The target is an Asp23/Gls24 family envelope stress response protein from a Chloroflexota bacterium.

Target sequence: MNESQTIEVQTEFDVFMARMQVRKLARAVGFDITNQARIALATSSLARALRLGETYHGYVNIDCLGDGSRSGMRVACKAIQVNDFEVGARTFTDVKWLVDELTIEELPTNDLQVTVVKRIA

Starting minibinder sequence: SKTMRISYTAEKDGRTLDVTFDIDEDASTEEILRAFDSIAAARQPFLGDDDDDEELIEQAADFLAERAARR

The predicted pose of the binder on its target:
Amino acid sequence: MNESQTIEVQTEFDVFMARMQVRKLARAVGFDITNQARIALATSSLARALRLGETYHGYVNIDCLGDGSRSGMRVACKAIQVNDFEVGARTFTDVKWLVDELTIEELPTNDLQVTVVKRIA
Amino acid sequence: SKTMRISYTAEKDGRTLDVTFDIDEDASTEEILRAFDSIAAARQPFLGDDDDDEELIEQAADFLAERAARR
């Protein structure tokens, strides 16, 4: 089953809520306990590195992947109109080892999106 | 300077999980929520299928609300 959820992040508490929702969905998709923890930590670490709910508003988009070769999860954190070069220069190295894929996209409207993917097994 | 304490205790199958953080009374909302993130991470492998995210969410919300009322 392919599900998509979007969580609007206006406050720092919304980041905590997004982490908890990612963990809940990761359990439902079939991740083991270790990988549930990894994708949840990756989500909150990304959102905080992007200063979501702090300096910037934005979104956390959660997609449960069930098409193609394997089930998994994609989490995209998007910060709206980022004007802080320090945030834009981050490599997200601490998040990269938690997940299978990490992609950074700078959009024409000065939005910054970082997407992670983790596959089951 | 004064500190506040965030604590969490859970029991399962005769085992006990006890997690405590002493944080600065002036700690940011982010610092407080990072402590609750750590509690969430610790309770997940401890509780397994008995994990109830709503309980921890409510505790975090109550903690932040109580602190806001004192400021």

Every structure and binding outcome here is a computed prediction, with no affinity measurement behind it.

Round 1 makes the edits D37I/G48D in the starting binder, our first parent, and the result is predicted to bind more weakly. In the parent, D37 on helix 1 forms salt bridges with target R19 and R48, while G48 in the loop just grazes target R27 and I33. The variant cannot be placed reliably on the target. Losing a negative charge between two arginines is a plausible cause, but replacing a flexible glycine could also matter. The parent stays.

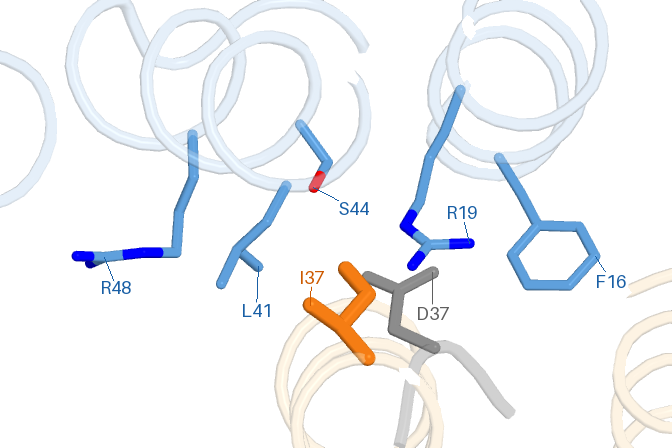
Binder edit D37I near target F16, R19, S44 and R48, with the old side chain in gray, the new one in orange and target residues in blue. Here and below, any dashes link polar atoms that lie close in one sampled model; the text follows the consensus of the predictions, so the two can differ.

Round 2 tries A60L/A61G, which is expected to hurt binding. Both alanines sit on binder helix 2, A60 against target F16 and A61 against target F13. After the edits, the model finds no dependable arrangement of the complex. Leucine may be too bulky for the space, and glycine both removes a methyl group and tends to loosen a helix. Either could be responsible, and neither is kept.

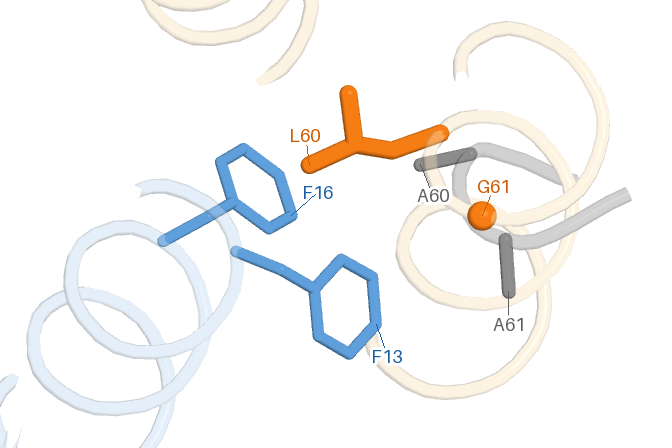
Binder edits A60L/A61G beside target F13 and F16.

In round 3, D53E leaves predicted binding about the same. On binder helix 2, D53 rests against target M20 and pairs with target R23. The longer glutamate keeps these contacts, reaches target K24 and adds a salt bridge to target R27, which also gains a backbone hydrogen bond with binder D51. More contacts need not mean a better design, perhaps because exposed ion pairs compete with water. The parent keeps D53.

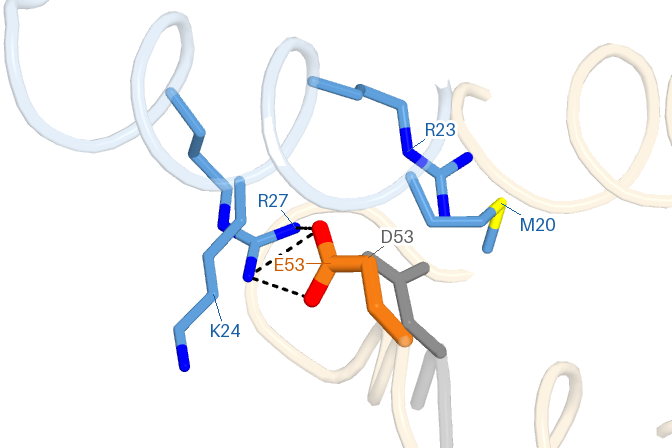
Binder edit D53E with target M20, R23, K24 and R27.

With I57S in round 4, the binder is less likely to bind, by the model. I57 on helix 2 lies against target M17 and M20, whose flexible, nonpolar side chains suit a branched hydrocarbon. The serine variant has no trustworthy placement. A small polar group probably cannot cover this greasy patch, and isoleucine stays.

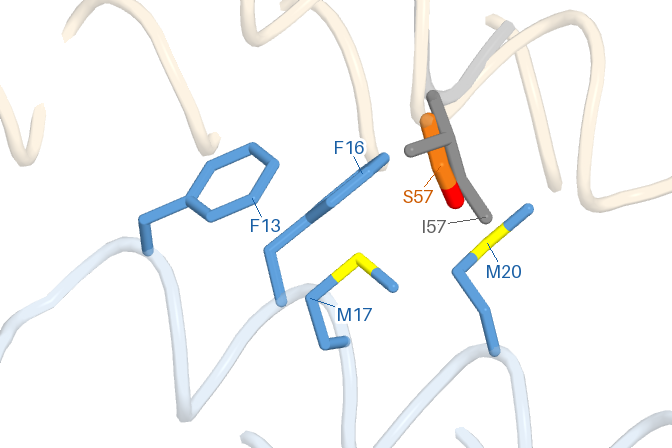
Binder edit I57S among target F13, F16, M17 and M20.

Round 5 introduces R34K, and the modelled interaction holds steady. R34 on binder helix 1 touches target R48, bringing like charges close together. Lysine keeps the contact without that close approach of charges. It is still positive, however, which may be why the swap matters so little. The edit is not carried forward.

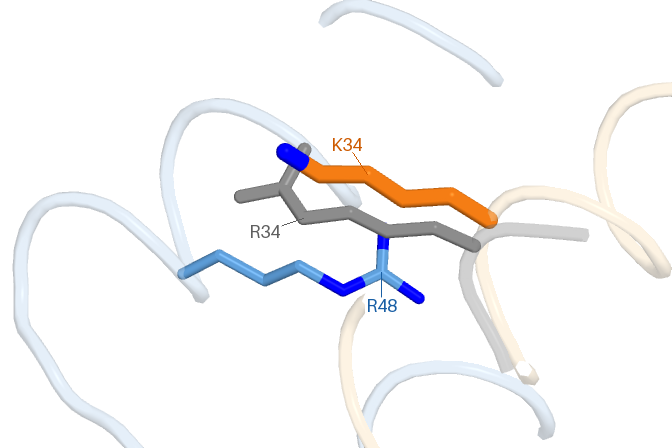
Binder edit R34K next to target R48.

Round 6, Q44N, makes no real difference to predicted binding. Q44, late in binder helix 1, touches target R23 and I33 and hydrogen bonds to target Q36 and the I33 backbone. Asparagine is one methylene shorter and retains only the R23 contact. We can infer that those hydrogen bonds, tidy as they look, add little net benefit. The parent is unchanged.

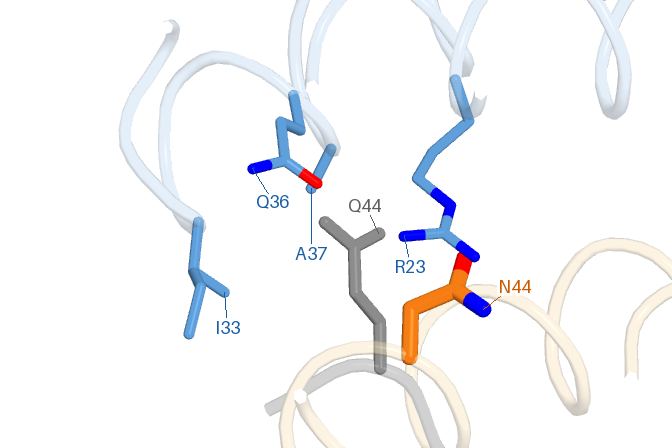
Binder edit Q44N with target R23, I33, Q36 and A37.

The edit in round 7 is F36A, and it is predicted to impair binding. F36 on binder helix 1 meets target F16, ring against ring. With only a methyl group there, the model cannot settle on a bound position. The ring probably supplies nonpolar surface for the target and may also support the binder's own fold. F36 is retained.

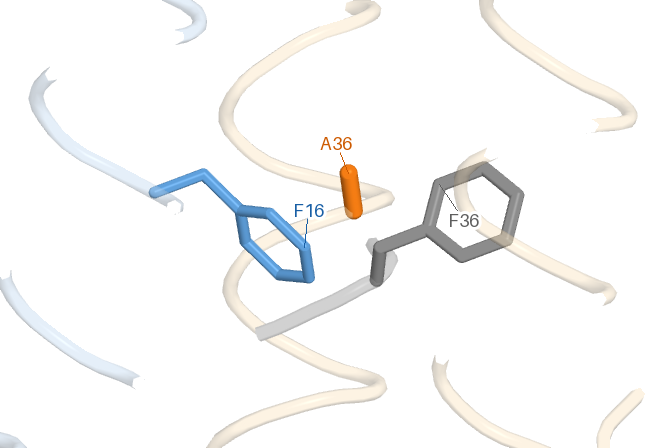
Binder edit F36A beside target F16, with the variant laid onto the earlier design's pose.

Round 8 makes D37E, and the modelled interaction gets much stronger. The aspartate bridges target R19 and R48. Glutamate keeps the salt bridge to R48, still touches R19 without pairing with it, and now also lies against target F16. Binder L56, meanwhile, loses its contact with F16. The extra methylene plausibly lets the side chain meet the ring while placing its charge more comfortably by R48. This design becomes the parent.

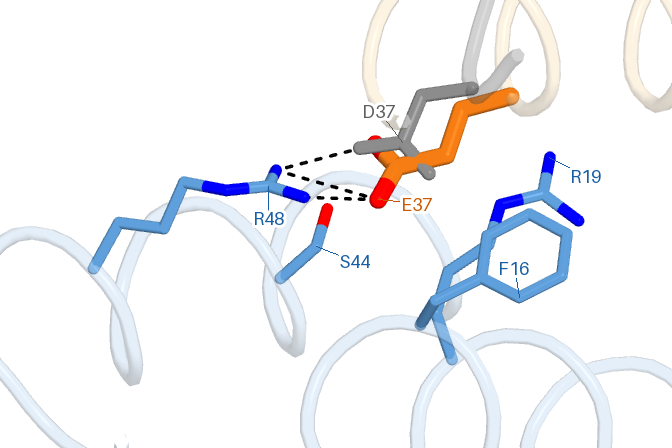
Binder edit D37E with target F16, R19, S44 and R48.

Round 9 combines E30L/L33V on helix 1, and the pair is expected to hurt. Leucine at binder position 30 removes a negative charge near target E12 and E54 and contacts target E12 and R48. Binder L33 spans target E12, F13 and F16, whereas the shorter valine misses F13. Other contacts shift both ways: binder E37 gains a salt bridge to target R19, for example, while binder R34 stops leaning on target R48. Poorer coverage of F13 could explain the result, but the edits are not separated. Both are dropped.

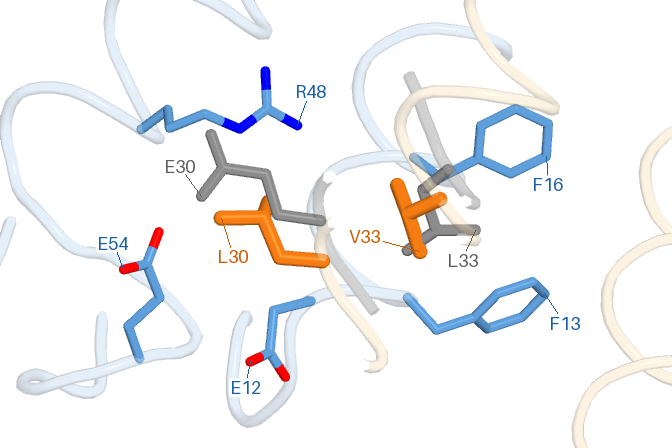
Binder edits E30L/L33V with target E12, F13, F16, R48 and E54.

In round 10, the E30S/D49G variant is predicted to bind more tightly. Serine removes the binder charge near target E12 and E54, making a backbone hydrogen bond with E12 and a hydrogen bond to target R48. In the loop, G49 trades the aspartate's salt bridge with target R27 for a backbone hydrogen bond, which binder G48 gives up. Binder E37 also gains a hydrogen bond to target S44, and binder Q44 bonds to the backbone of target I33. Less repulsion and a more pliable loop are both reasonable explanations, so the credit belongs to the pair. Both edits enter the parent.

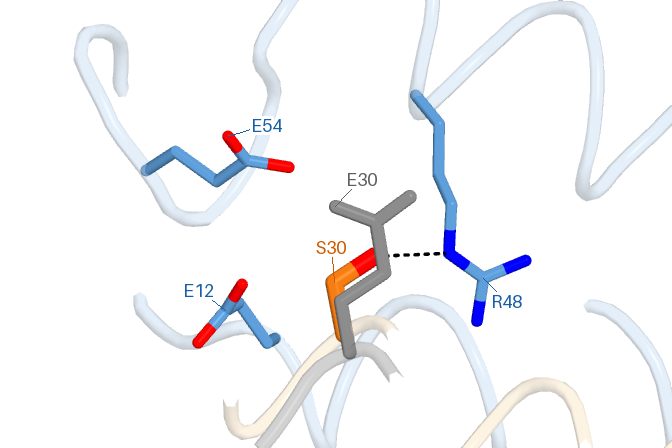
Binder edit E30S near target E12, R48 and E54.

Round 11 brings I57P, and predicted binding becomes far weaker. Proline touches the same target residues as isoleucine does in this parent: F16, M17 and M20. Nearby, binder D53 leaves target M20 for K24 and R27, and binder E37 loses its bond to target S44. These shifts hardly account for so large a drop. Proline lacks a backbone amide hydrogen and likely distorts helix 2. The edit is discarded.

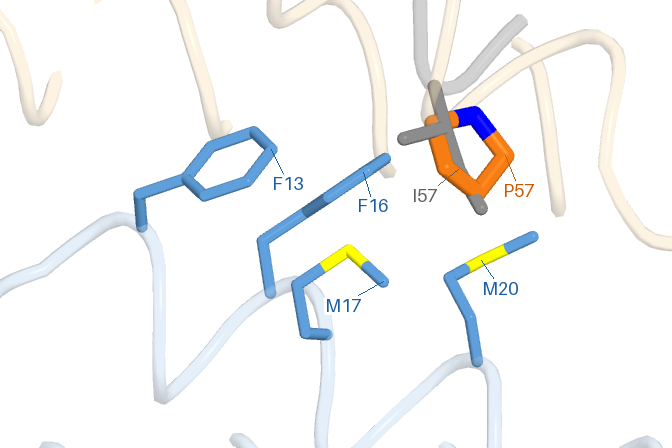
Binder edit I57P among target F13, F16, M17 and M20.

R34W, in round 12, is predicted to impair binding. Tryptophan removes the binder's positive charge beside target R48 and lies against target L41 and R48. That looks favorable on paper, so the contacts do not explain the outcome. Since lysine was tolerated here, the position may prefer a flexible, polar side chain to a rigid ring. R34 remains.

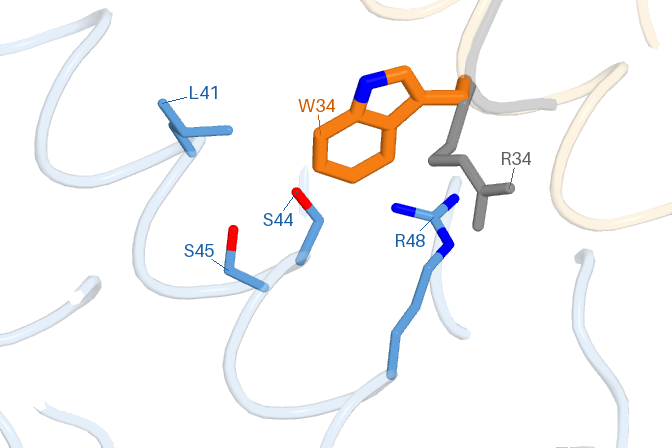
Binder edit R34W with target L41, S44, S45 and R48.

Round 13 tests A61R, which is expected to help. Like alanine, arginine at this helix 2 position contacts target F13, while binder I57 loses its contact with target F16. Arginine can lay its long chain or its charged end over an aromatic ring, and this may be the source of the gain, although no new partner appears. R61 joins the parent.

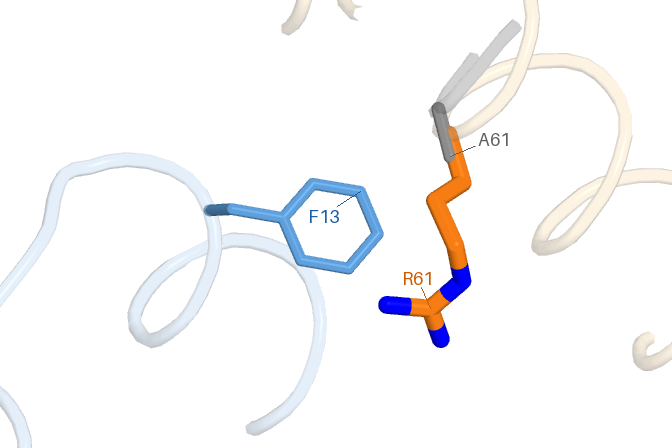
Binder edit A61R beside target F13.

Round 14 makes D51S in the loop, with predicted binding essentially unchanged. Binder D51 has a salt bridge to target R23 and a backbone hydrogen bond with target R27. Serine keeps the latter and holds R23 through hydrogen bonds instead. Binder D50 gains a backbone bond with R27, while binder S30, E37 and P45 lose contacts with target E12, S44 and I33, respectively. A neutral polar group appears adequate here, but the parent keeps D51.

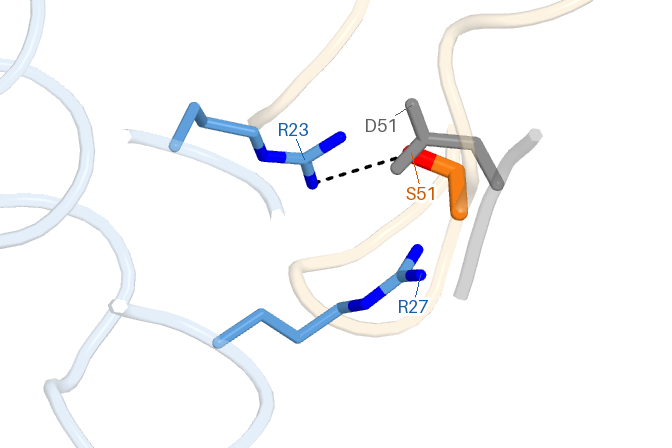
Binder edit D51S with target R23 and R27.

After S30K/D53K in round 15, the design is far less likely to bind, by the model. In the parent, S30 has a backbone hydrogen bond with target E12, and D53 touches target M20 and pairs with target R23. No reliable complex emerges for the variant. Binder K53 would face target R23 with a like charge, and K30 would sit near target R48, so repulsion at either site is plausible. Neither edit is kept.

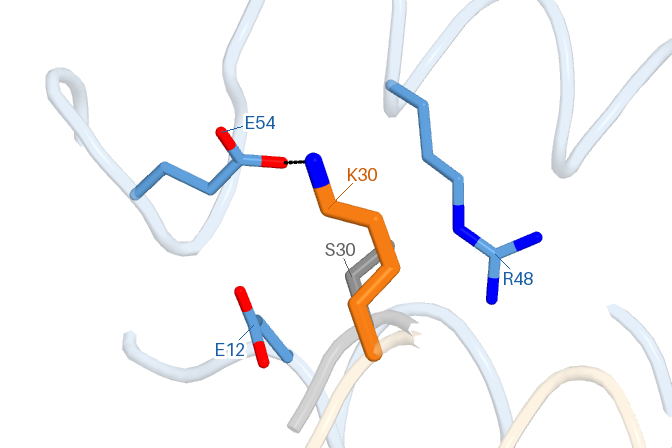
Binder edit S30K near target E12, R48 and E54.

Round 16 pairs E37D/D53E, and the modelled interaction gets much weaker. Binder D37 bridges target R19 and R48 but no longer reaches target F16 or S44. Binder E53 keeps target M20 and R23, while binder D51 loses its salt bridge to R23. D53E alone was neutral in round 3, and D37E alone gave a large predicted gain in round 8, so shortening residue 37 is the likelier cause. The net charge is identical, which suggests that reach matters. The parent stands.

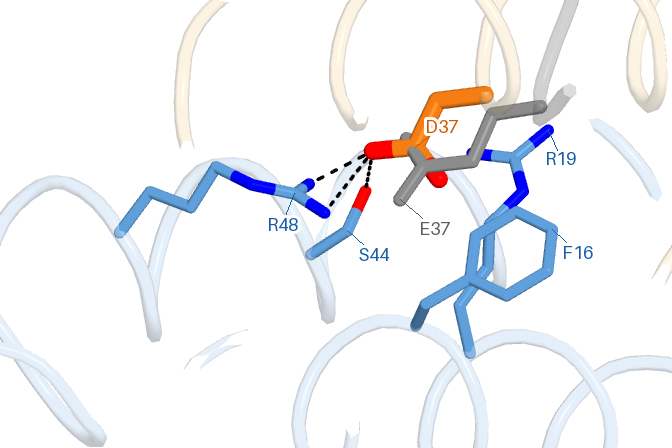
Binder edit E37D with target F16, R19, S44 and R48.

In round 17, Q44A is expected neither to help nor to hurt. Alanine gives up the hydrogen bonds to target Q36 and the I33 backbone, and only brushes target R23 and I33. Binder R43 comes close to the like-charged R23, and binder E37 loses its bond to target S44. As in round 6, the glutamine seems dispensable, though it stays in the parent.

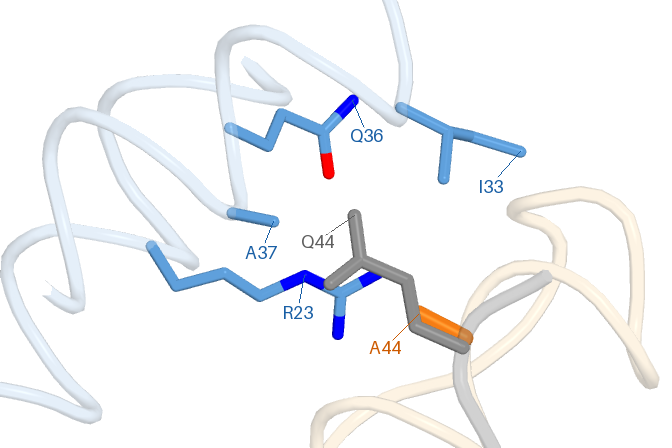
Binder edit Q44A with target R23, I33, Q36 and A37.

Round 18 tries F36Y/D53E, and the variant is predicted to bind about as well as the parent. Tyrosine preserves the aromatic contact with target F16. Binder E53 keeps target M20 and R23 and adds a salt bridge to target R19. Set beside F36A, this suggests that the ring is the useful feature at position 36, although the paired edits could offset each other. Neither is adopted.

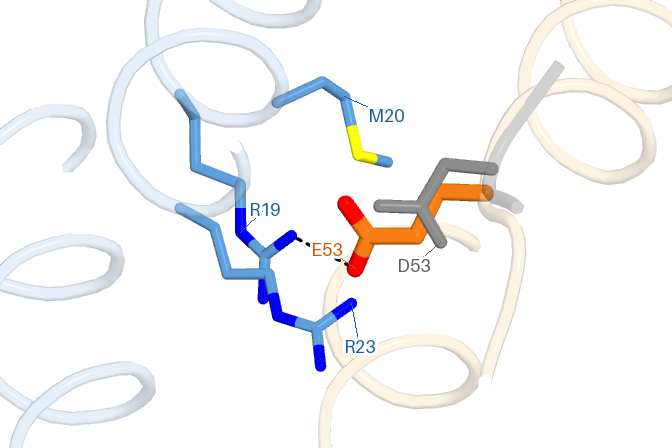
Binder edit D53E with target R19, M20 and R23.

Round 19 introduces S30Y, and the modelled interaction weakens. Tyrosine leans on target R48, but the backbone hydrogen bond with target E12 disappears. Binder R34 no longer brings its charge close to R48, evidently without making up the difference. A bulky ring may keep this end of helix 1 from seating closely. Serine stays.

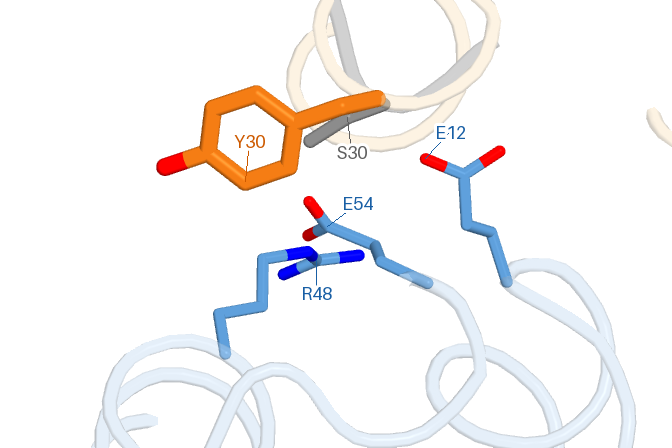
Binder edit S30Y near target E12, R48 and E54.

The best design overall is the parent established in round 13. It carries E30S/D37E/D49G/A61R and is predicted to bind far more tightly than the start, with a confidently modelled interface.

Final sequence: SKTMRISYTAEKDGRTLDVTFDIDEDASTSEILRAFESIAAARQPFLGGDDDDEELIEQARDFLAERAARR

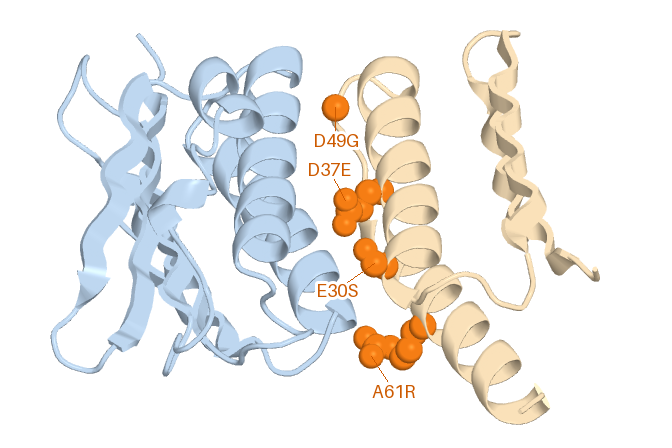
The whole final complex, with the target in pale blue, the binder in pale orange and the side chains that differ from the start as orange spheres.

The predictions favor a binder that covers the target's nonpolar strip of F13, F16, M17 and M20. Helix 1 does this with L33, A40 and an aromatic ring at 36, and helix 2 with I57, A60 and L64. Arginine at binder position 61 is preferred to alanine against target F13. The evidence is most direct for positions 36, 57 and 61, since 33 and 60 change only in pairs, and 40 and 64 are never edited.

Beside that strip, the predictions favor acidic residues facing the target's arginines. The clearest case is glutamate at binder position 37, long enough to touch target F16 while pairing with R48. Either acid serves at binder position 53, opposite target R23. A small, neutral serine at binder position 30 is favored together with glycine at 49, while positions 44 and 51 tolerate smaller side chains and 34 accepts lysine.

What the predictions disfavor is serine or proline at binder position 57, loss of the ring at 36, a shorter acid at 37, and bulky aromatics at 30 or 34. Lysines placed together at 30 and 53 should also be avoided. Extra salt bridges at the rim are not, by themselves, a reason to expect tighter binding.